A phenylalanine on a helix of our target, a DUF1491 family protein from Hyphomicrobiales, sat among four aromatic side chains of the starting nanobody. All the structures and binding outcomes here came from computation, and none was measured.

Our target was: MRVTSEFWVAAYTRRCFAEGAFAGVRRKGAQEAGAIFIIVDRLDTTFDFYGPAPQSFFDQEKPQDREFECLLEKATREDIEAKIQREERMDPDFWVVEIEDKEARCFLSLPKEPGPNDLFSGF

The starting nanobody was: QLQLVESGGGLVQAGGSLRLSCTASGSTYNMGWFRQGPGKEREFVAYIFGPDGDTYYADSVKGRFTISRDNAKNTLYLQMNSLKSEDTAVYYCAADRNEFYWPDVWGKGTRVTVSS

Co-folded model of the target and the binder:
């Protein structure tokens, strides 16, 4: 069973709230397959921005898992908005979720670091 | 246009209790409380999803504060117990009219001061 973007966003926001972080949907995208971008407001006037990571592996028993990559770190709001505007010009069907966390937690699956010493850890 | 009006703020001794209210002038879906202490950024306090939805709390208030709503009165409450000086802030009611959207309506706030 394929997890829709709308379902994933709903589950993600509830997870953030359960961990004590506020989460809100800034932009609604396509319900089934819209790409998902995450803004983390660090509450110090800087922001982290995450988007979909290239999939190098997947676990078909966990279809809700999506991998993300950090596109901007400690960026300004202006930098974030410029990224969003560029994405909108290319494909306007994406989601943006913004969360607030002063420890900059993102609650996302990030790709494992590739390297000769890396062991697969279940991502 | 939707308006939110907070009330119930005031001066209270540490260890005391206060109950905040927020009355909405029309229909809402998600509602919550945020606060801004002196010299700090606004922060999340508590949130309730939908008219009968789940409640969530920031770690700093979990177990001490209780969010609730009375849908017939379009009113959101925050029961604050075991107040600490760190709880001193202007408390803001926020609402959004669609599930999962960013809050698009904010109240003007009500001041809570916790003295030691």
């Amino acid at each position: 069973m394929r997890v829709t973007s709308e379902f994933w966003v709903a589950a993600y926001t509830r997870r953030c709230f359960a961990e004590g972080a506020f989460a809100g949907v800034r932009r609604k995208g396509a319900q089934e397959a819209g790409a998902i971008f995450i803004i983390v407001d660090r509450l110090d006037t800087t922001f982290d921005f995450y988007g979909p990571a290239p999939q190098s592996f997947f676990d078909q028993e966990k279809p809700q898992d999506r991998e993300f990559e950090c596109l901007l770190e400690k960026a300004t709001r202006e930098d974030i908005e410029a990224k969003i505007q560029r994405e909108e010009r290319m494909d306007p069907d994406f989601w943006v979720v913004e969360i607030e966390d002063k420890e900059a937690r993102c609650f996302l699956s990030l790709p494992k670091e590739p390297g000769p010493n890396d062991l697969f850890s279940g991502f | 246009q939707l308006q939110l009006v907070e009330s119930g703020g005031g001066l209270v001794q540490a260890g005391g209790s206060l109950r905040l209210s927020c009355t909405a002038s029309g229909s809402t879906y998600n509602m919550g409380w945020f606060r801004q202490g002196p010299g700090k950024e606004r922060e999340f306090v508590a949130y309730i999803f939908g008219p009968d939805g789940d409640t969530y709390y920031a770690d700093s208030v979990k177990g001490r504060f209780t969010i609730s709503r009375d849908n017939a009165k379009n009113t959101l409450y925050l029961q604050m117990n075991s107040l600490k000086s760190e709880d001193t802030a202007v408390y803001y009611c926020a609402a959004d009219r669609n599930e999962f959207y960013w809050p698009d309506v904010w109240g003007k706030g009500t001041r809570v001061t916790v003295s030691s």

Residues are numbered sequentially along each chain, without an antibody scheme. That phenylalanine was the target's Phe17, met by the binder's Phe44, Tyr47, Phe49 and Tyr56. Nearby, the target offered Arg14 on the helix, Phe22 in a loop, and a strand whose Val25 made backbone hydrogen bonds with Phe100 and Trp102 of the binder's CDR3. Each step began from the best design so far.

## Step 1: P51S

With P51S, the predicted interface was better than that of the start. Pro51, in CDR2, had no steady target contact, whereas serine hydrogen-bonded to the target's Arg14. The binder's Asp52 also gained a salt bridge to that arginine, perhaps because removing proline freed the loop. Although Phe100 lost touch with the target's Ala10, the change was kept.

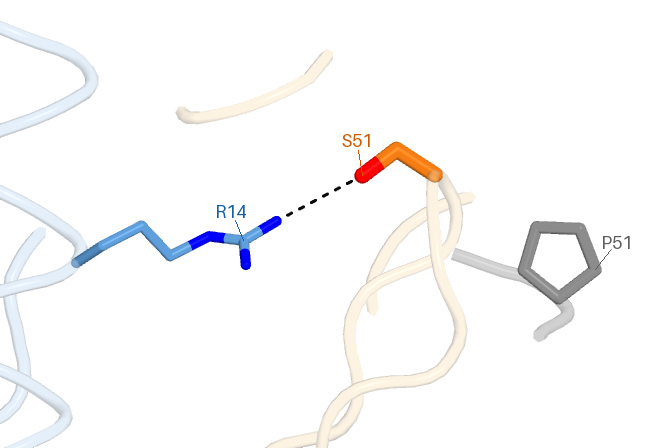
P51S beside the target's Arg14, with the old binder laid onto the new pose, the old side chain gray, the new one orange and the target blue. Only one of the repeated predictions is pictured each time, with dashes for its possible hydrogen bonds; some don't hold up in repeat predictions, and the text doesn't count them.

## Step 2: Y56N, D96S

Introduced together, Y56N and D96S improved the predicted affinity. Tyr56 had hydrogen-bonded to the target's Arg14 and rested against Arg14, Phe17 and Ala18. The smaller asparagine kept only Phe17, adding a hydrogen bond to its backbone. Binder position 96 had no steady contact before or after, while Phe100 regained the target's Ala10. Both changes went forward, their separate contributions unknown.

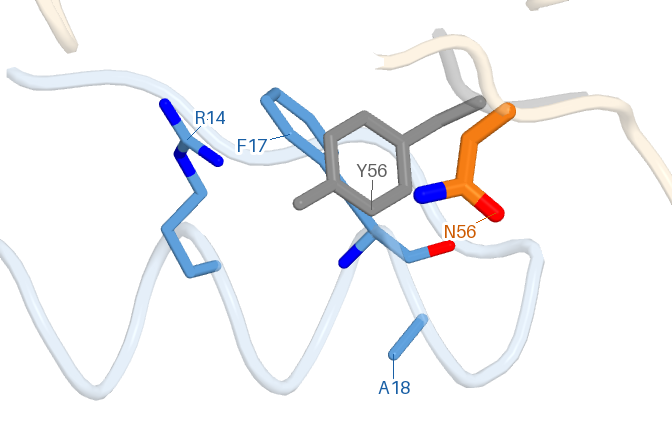
Y56N with the target's Arg14, Phe17 and Ala18.

## Step 3: F100Y

Binding was modelled for F100Y, which hurt it badly. Besides its backbone bond, Phe100 had lain against the target's Ala10, Thr13 and Arg14. With tyrosine, the binder could not be placed reliably. Possibly the extra hydroxyl was hard to accommodate against that helix.

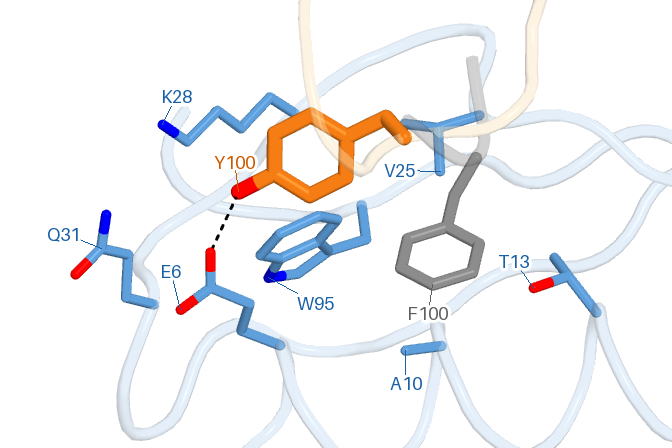
F100Y among target residues including Ala10, Thr13, Val25 and Trp95.

## Step 4: F49L, N56Y, F100G, Y101P

For F49L, N56Y, F100G and Y101P, the computed interface was far worse than that of the best design so far. Tyrosine returned at 56, but three rings facing the target disappeared: Phe49 from Arg14 and Phe17, Phe100 from the helix, and Tyr101 from Val25. Proline may also have distorted CDR3, though no dependable structure emerged to show it.

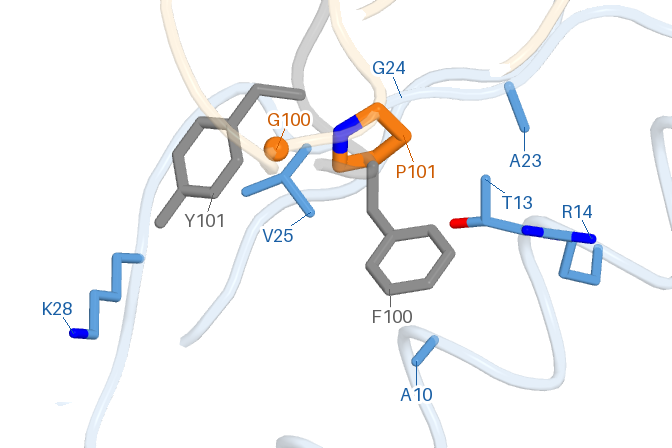
F100G and Y101P laid onto the earlier pose, near the target's Ala10, Arg14 and Val25.

## Step 5: D52P, N56S, F100L, P103M

The combination D52P, N56S, F100L and P103M severely compromised the expected affinity. It removed the charge paired with the target's Arg14 at position 52 and altered side chains touching the target's Phe17, Ala10 and Phe22. With the pose uncertain, we could not apportion the blame.

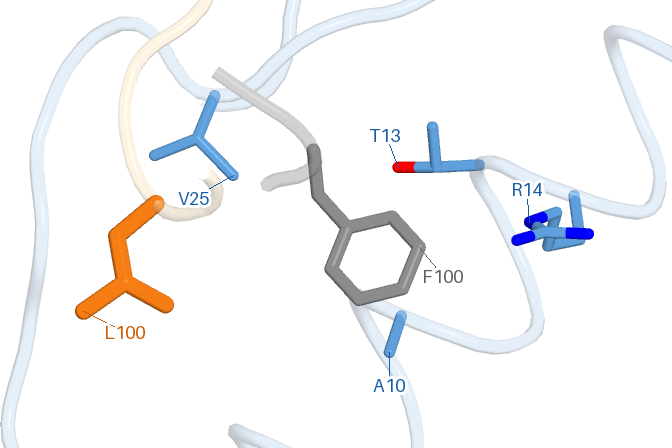
F100L overlaid on the earlier pose, with the target's Ala10, Thr13, Arg14 and Val25.

## Step 6: F100Q

On its own, F100Q greatly hurt predicted binding. No trustworthy pose remained, but glutamine, like tyrosine, brought a polar group where a nonpolar ring had met the target's helix. Burying such a group without a partner would plausibly be costly.

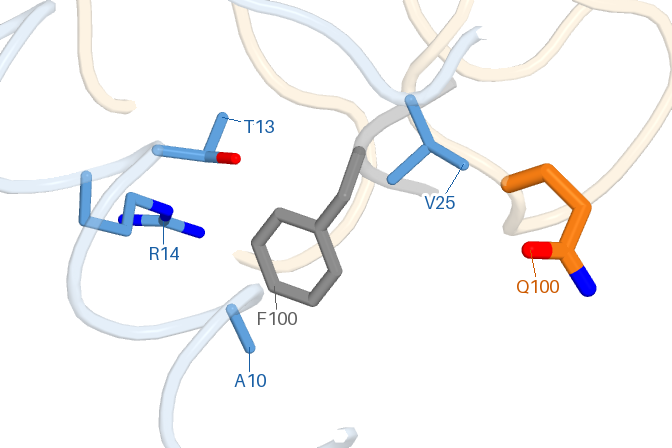
F100Q on the earlier pose, facing the target's Ala10, Thr13, Arg14 and Val25.

## Step 7: F49E, W102N

The modelled interface for F49E with W102N fell far below the best design so far. The binder's Trp102 had spanned the target's Phe22, Ala23, Gly24, Arg26, Glu98 and Glu100, probably too much surface for asparagine. Glutamate at 49 replaced a ring against the target's Arg14 and Phe17. Any new contacts were unresolved.

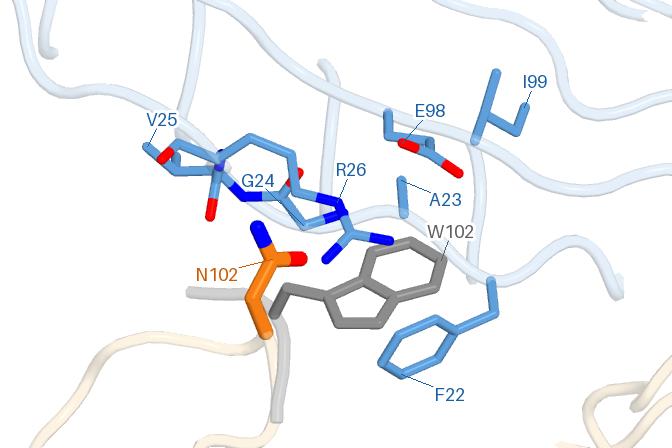
W102N laid onto the earlier pose, near the target's Phe22, Gly24, Arg26 and Glu98.

## Step 8: N56E, F100L

Placed in the binder, N56E and F100L sharply lowered the computed affinity. Glutamate lacks the amide with which Asn56 could donate a hydrogen bond to the target's Phe17 backbone, and leucine may have fitted the helix less well than a flat ring. Without a reliable pose, both remained guesses.

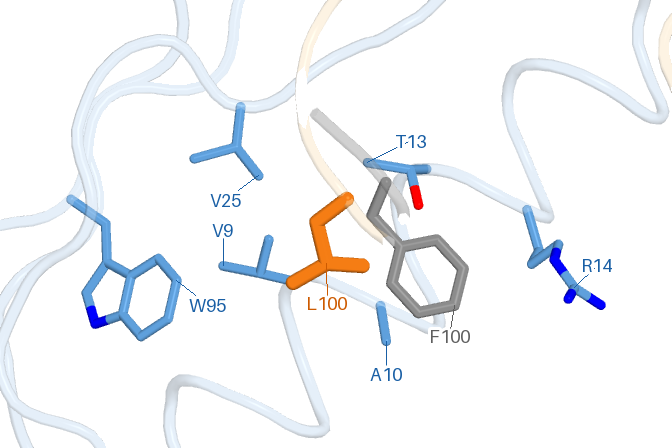
F100L with target residues including Val9, Ala10, Thr13 and Trp95.

## Step 9: F49Y, S51K, Y101L, W102M

Binding was predicted for F49Y, S51K, Y101L and W102M, and it suffered heavily. Lysine replaced the serine bonded to the target's Arg14, potentially setting like charges together, while the ring at 49 gained a hydroxyl. CDR3 also lost two aromatics along the target's strand. No convincing complex separated these effects.

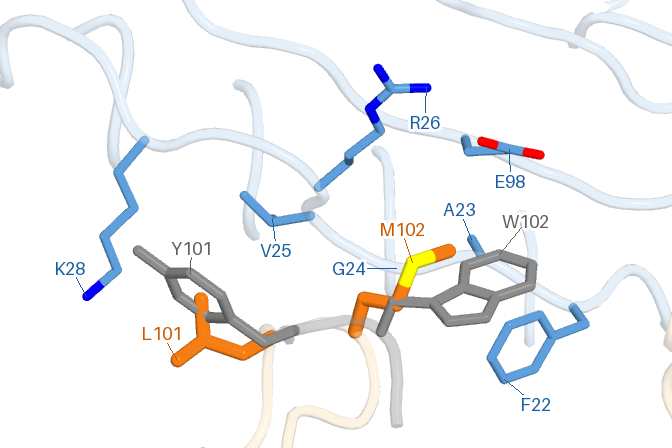
W102M and Y101L beside the target's Phe22, Val25, Arg26 and Lys28.

## Step 10: D54W, N56V, F100S, W102Q

With D54W, N56V, F100S and W102Q, the predicted interface was much poorer than the best design so far. Gone were the side chain of Asp54, which paired with the target's Arg14, the amide at 56, and two large CDR3 rings. Any of these losses might explain why the binder found no clear position.

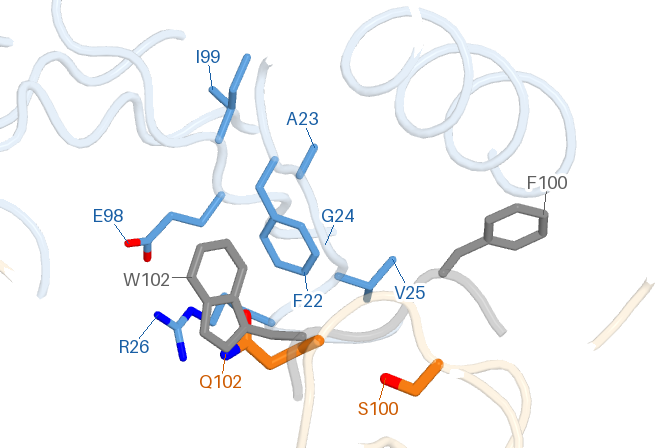
W102Q and F100S on the earlier pose, with the target's Phe22, Val25, Arg26 and Glu98.

## Step 11: F49N, D54E, W102Y, P103G

Together, F49N, D54E, W102Y and P103G gave a far weaker modelled affinity. Position 54 kept its charge and 102 stayed aromatic, but the binder gave up a ring on the target's Phe17 and a proline on its Phe22. Reduced packing was a reasonable suspect, though the pose was too uncertain to tell.

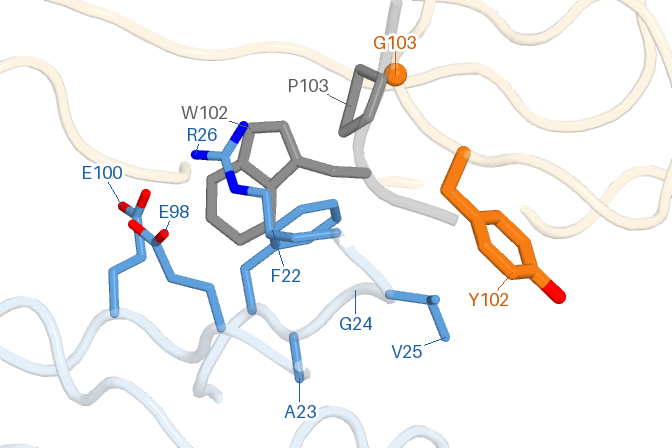
W102Y and P103G overlaid on the earlier pose, near the target's Phe22, Gly24 and Arg26.

## Step 12: F49L, F100Y, Y101S, W102F

Next came F49L, F100Y, Y101S and W102F, which badly hurt computed binding. The set included F100Y, already damaging alone, and shrank side chains that had touched the target's Phe17, Val25 and Phe22. It yielded no dependable contacts to inspect.

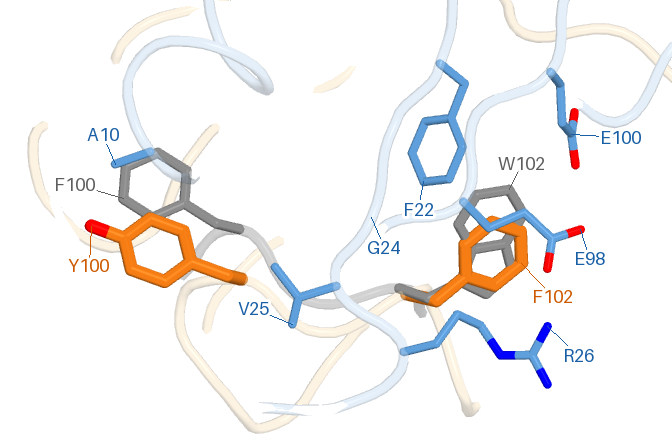
W102F and F100Y with the target's Ala10, Phe22, Val25 and Arg26.

## Step 13: Y47I, Y101E

The expected interface for Y47I with Y101E was far worse than that of the best design so far. Tyr47 had bridged the target's Phe17 and Phe22, which a shorter, branched isoleucine might struggle to do. Glutamate put a charge where Tyr101 had covered the target's Val25. The binder's placement again became uncertain.

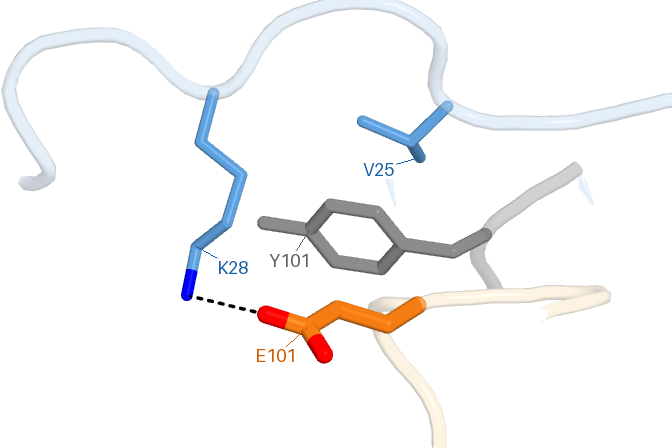
Y101E beside the target's Val25 and Lys28.

## Step 14: F100G, Y101G

Introduced into CDR3, F100G and Y101G strongly compromised the predicted affinity. They removed side chains that had met the target's helix and Val25, leaving no well-defined complex. Consecutive glycines may also have made the loop too flexible to pair with the target's strand.

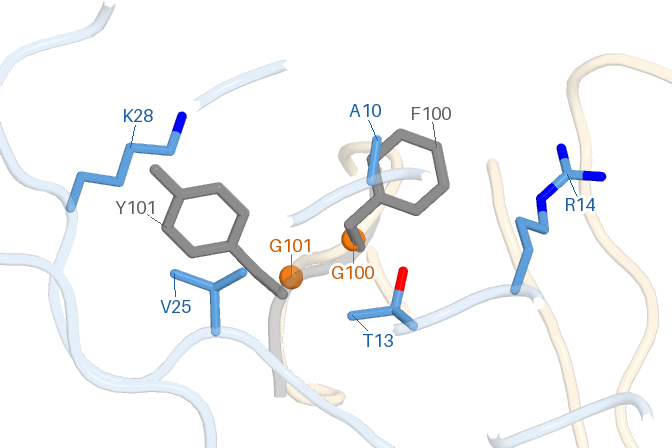
F100G and Y101G with the target's Ala10, Thr13, Arg14, Val25 and Lys28.

## Step 15: N56T, F100T

Binding was computed for N56T with F100T, and it dropped steeply. Short, branched, polar side chains replaced the amide at the target's Phe17 and the ring at its Ala10, Thr13 and Arg14. No reliable pose resulted. That fitted the trouble with polar groups at binder position 100, without isolating it.

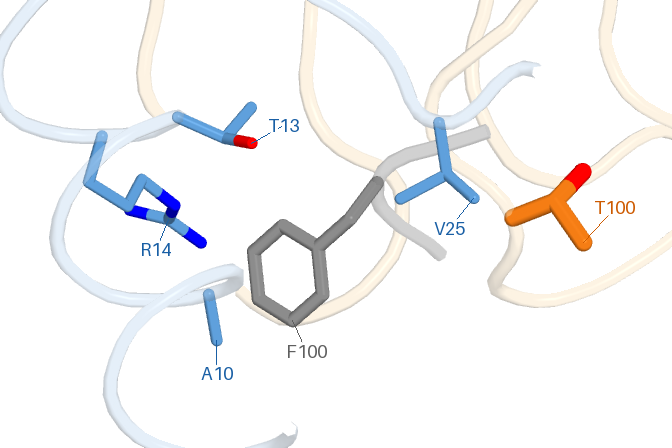
F100T laid onto the earlier pose, by the target's Ala10, Thr13, Arg14 and Val25.

## Step 16: W102Q

For W102Q alone, the modelled interface was far worse than that of the best design so far, still the one from step 2. Here we could see what was lost. Glutamine touched the target's Gly24 and Arg26 but gave up Phe22, Ala23, Glu98, Glu100 and the backbone bond to Val25. The binder's Phe100 also left the target's Thr13. Tryptophan's broad ring apparently both covered the surface and held the backbone in place.

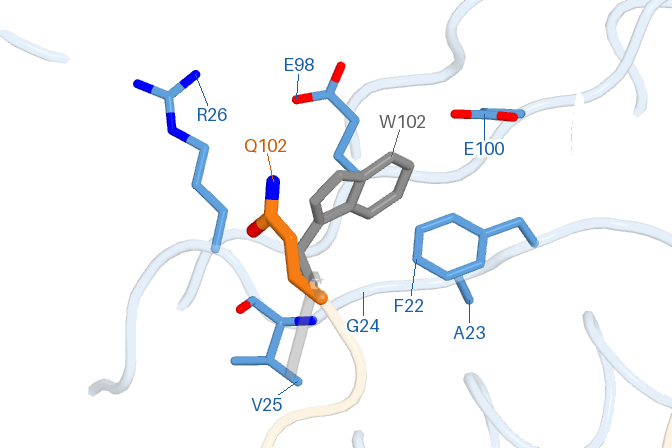
W102Q among the target's Phe22, Gly24, Val25, Arg26, Glu98 and Glu100.

## Step 17: Y47W, N56Y, N98E, F100G

Together, Y47W, N56Y, N98E and F100G improved the predicted affinity, and all were kept. Trp47 bridged the target's Phe17 and Phe22 with a larger ring. Tyr56 gave up asparagine's hydrogen bond and lay against the target's Phe17 and Ala18. Binder position 98 still had no steady contact.

Gly100 lost the helix packing but retained the backbone bond to the target's Val25, and the binder's Glu99 gained a salt bridge to Arg14. Perhaps removing the ring let that glutamate approach. Unlike the F100G variants of steps 4 and 14, this one kept Tyr101, though no single change could be credited.

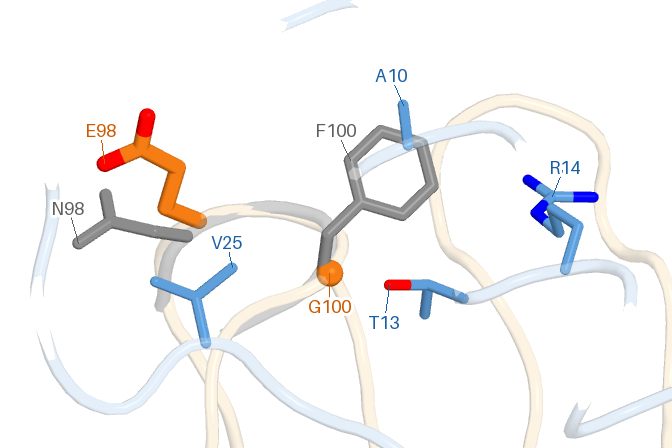
F100G and N98E with the target's Ala10, Thr13, Arg14 and Val25.

Step 17 gave the best design overall, predicted to bind far better than the start. It carried Y47W, P51S, D96S, N98E and F100G, with position 56 back at tyrosine.

Its sequence was: QLQLVESGGGLVQAGGSLRLSCTASGSTYNMGWFRQGPGKEREFVAWIFGSDGDTYYADSVKGRFTISRDNAKNTLYLQMNSLKSEDTAVYYCAASREEGYWPDVWGKGTRVTVSS

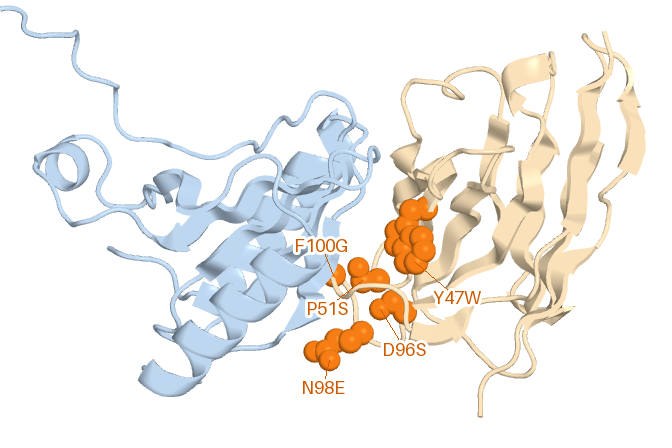
The whole final complex, with the target pale blue, the binder pale orange and side chains differing from the start as orange spheres.

So what did this target want? The predictions favored aromatic cover for its Phe17 and Phe22, supplied by the binder's Phe34, Phe44, Trp47, Phe49 and Tyr56, although asparagine also served at 56. They favored polar and acidic partners around its Arg14, from the binder's Ser51, Asp52, Asp54 and Glu99. Along its strand, they favored tryptophan at binder position 102, with backbone bonds from 100 and 102 to Val25.

Binder position 100 accepted phenylalanine or, in suitable company, glycine. The predictions argued against polar side chains there and against shrinking Trp102. Replacing the binder's Phe49, Tyr101 or Pro103 also looked risky, but those warnings came only from combined changes.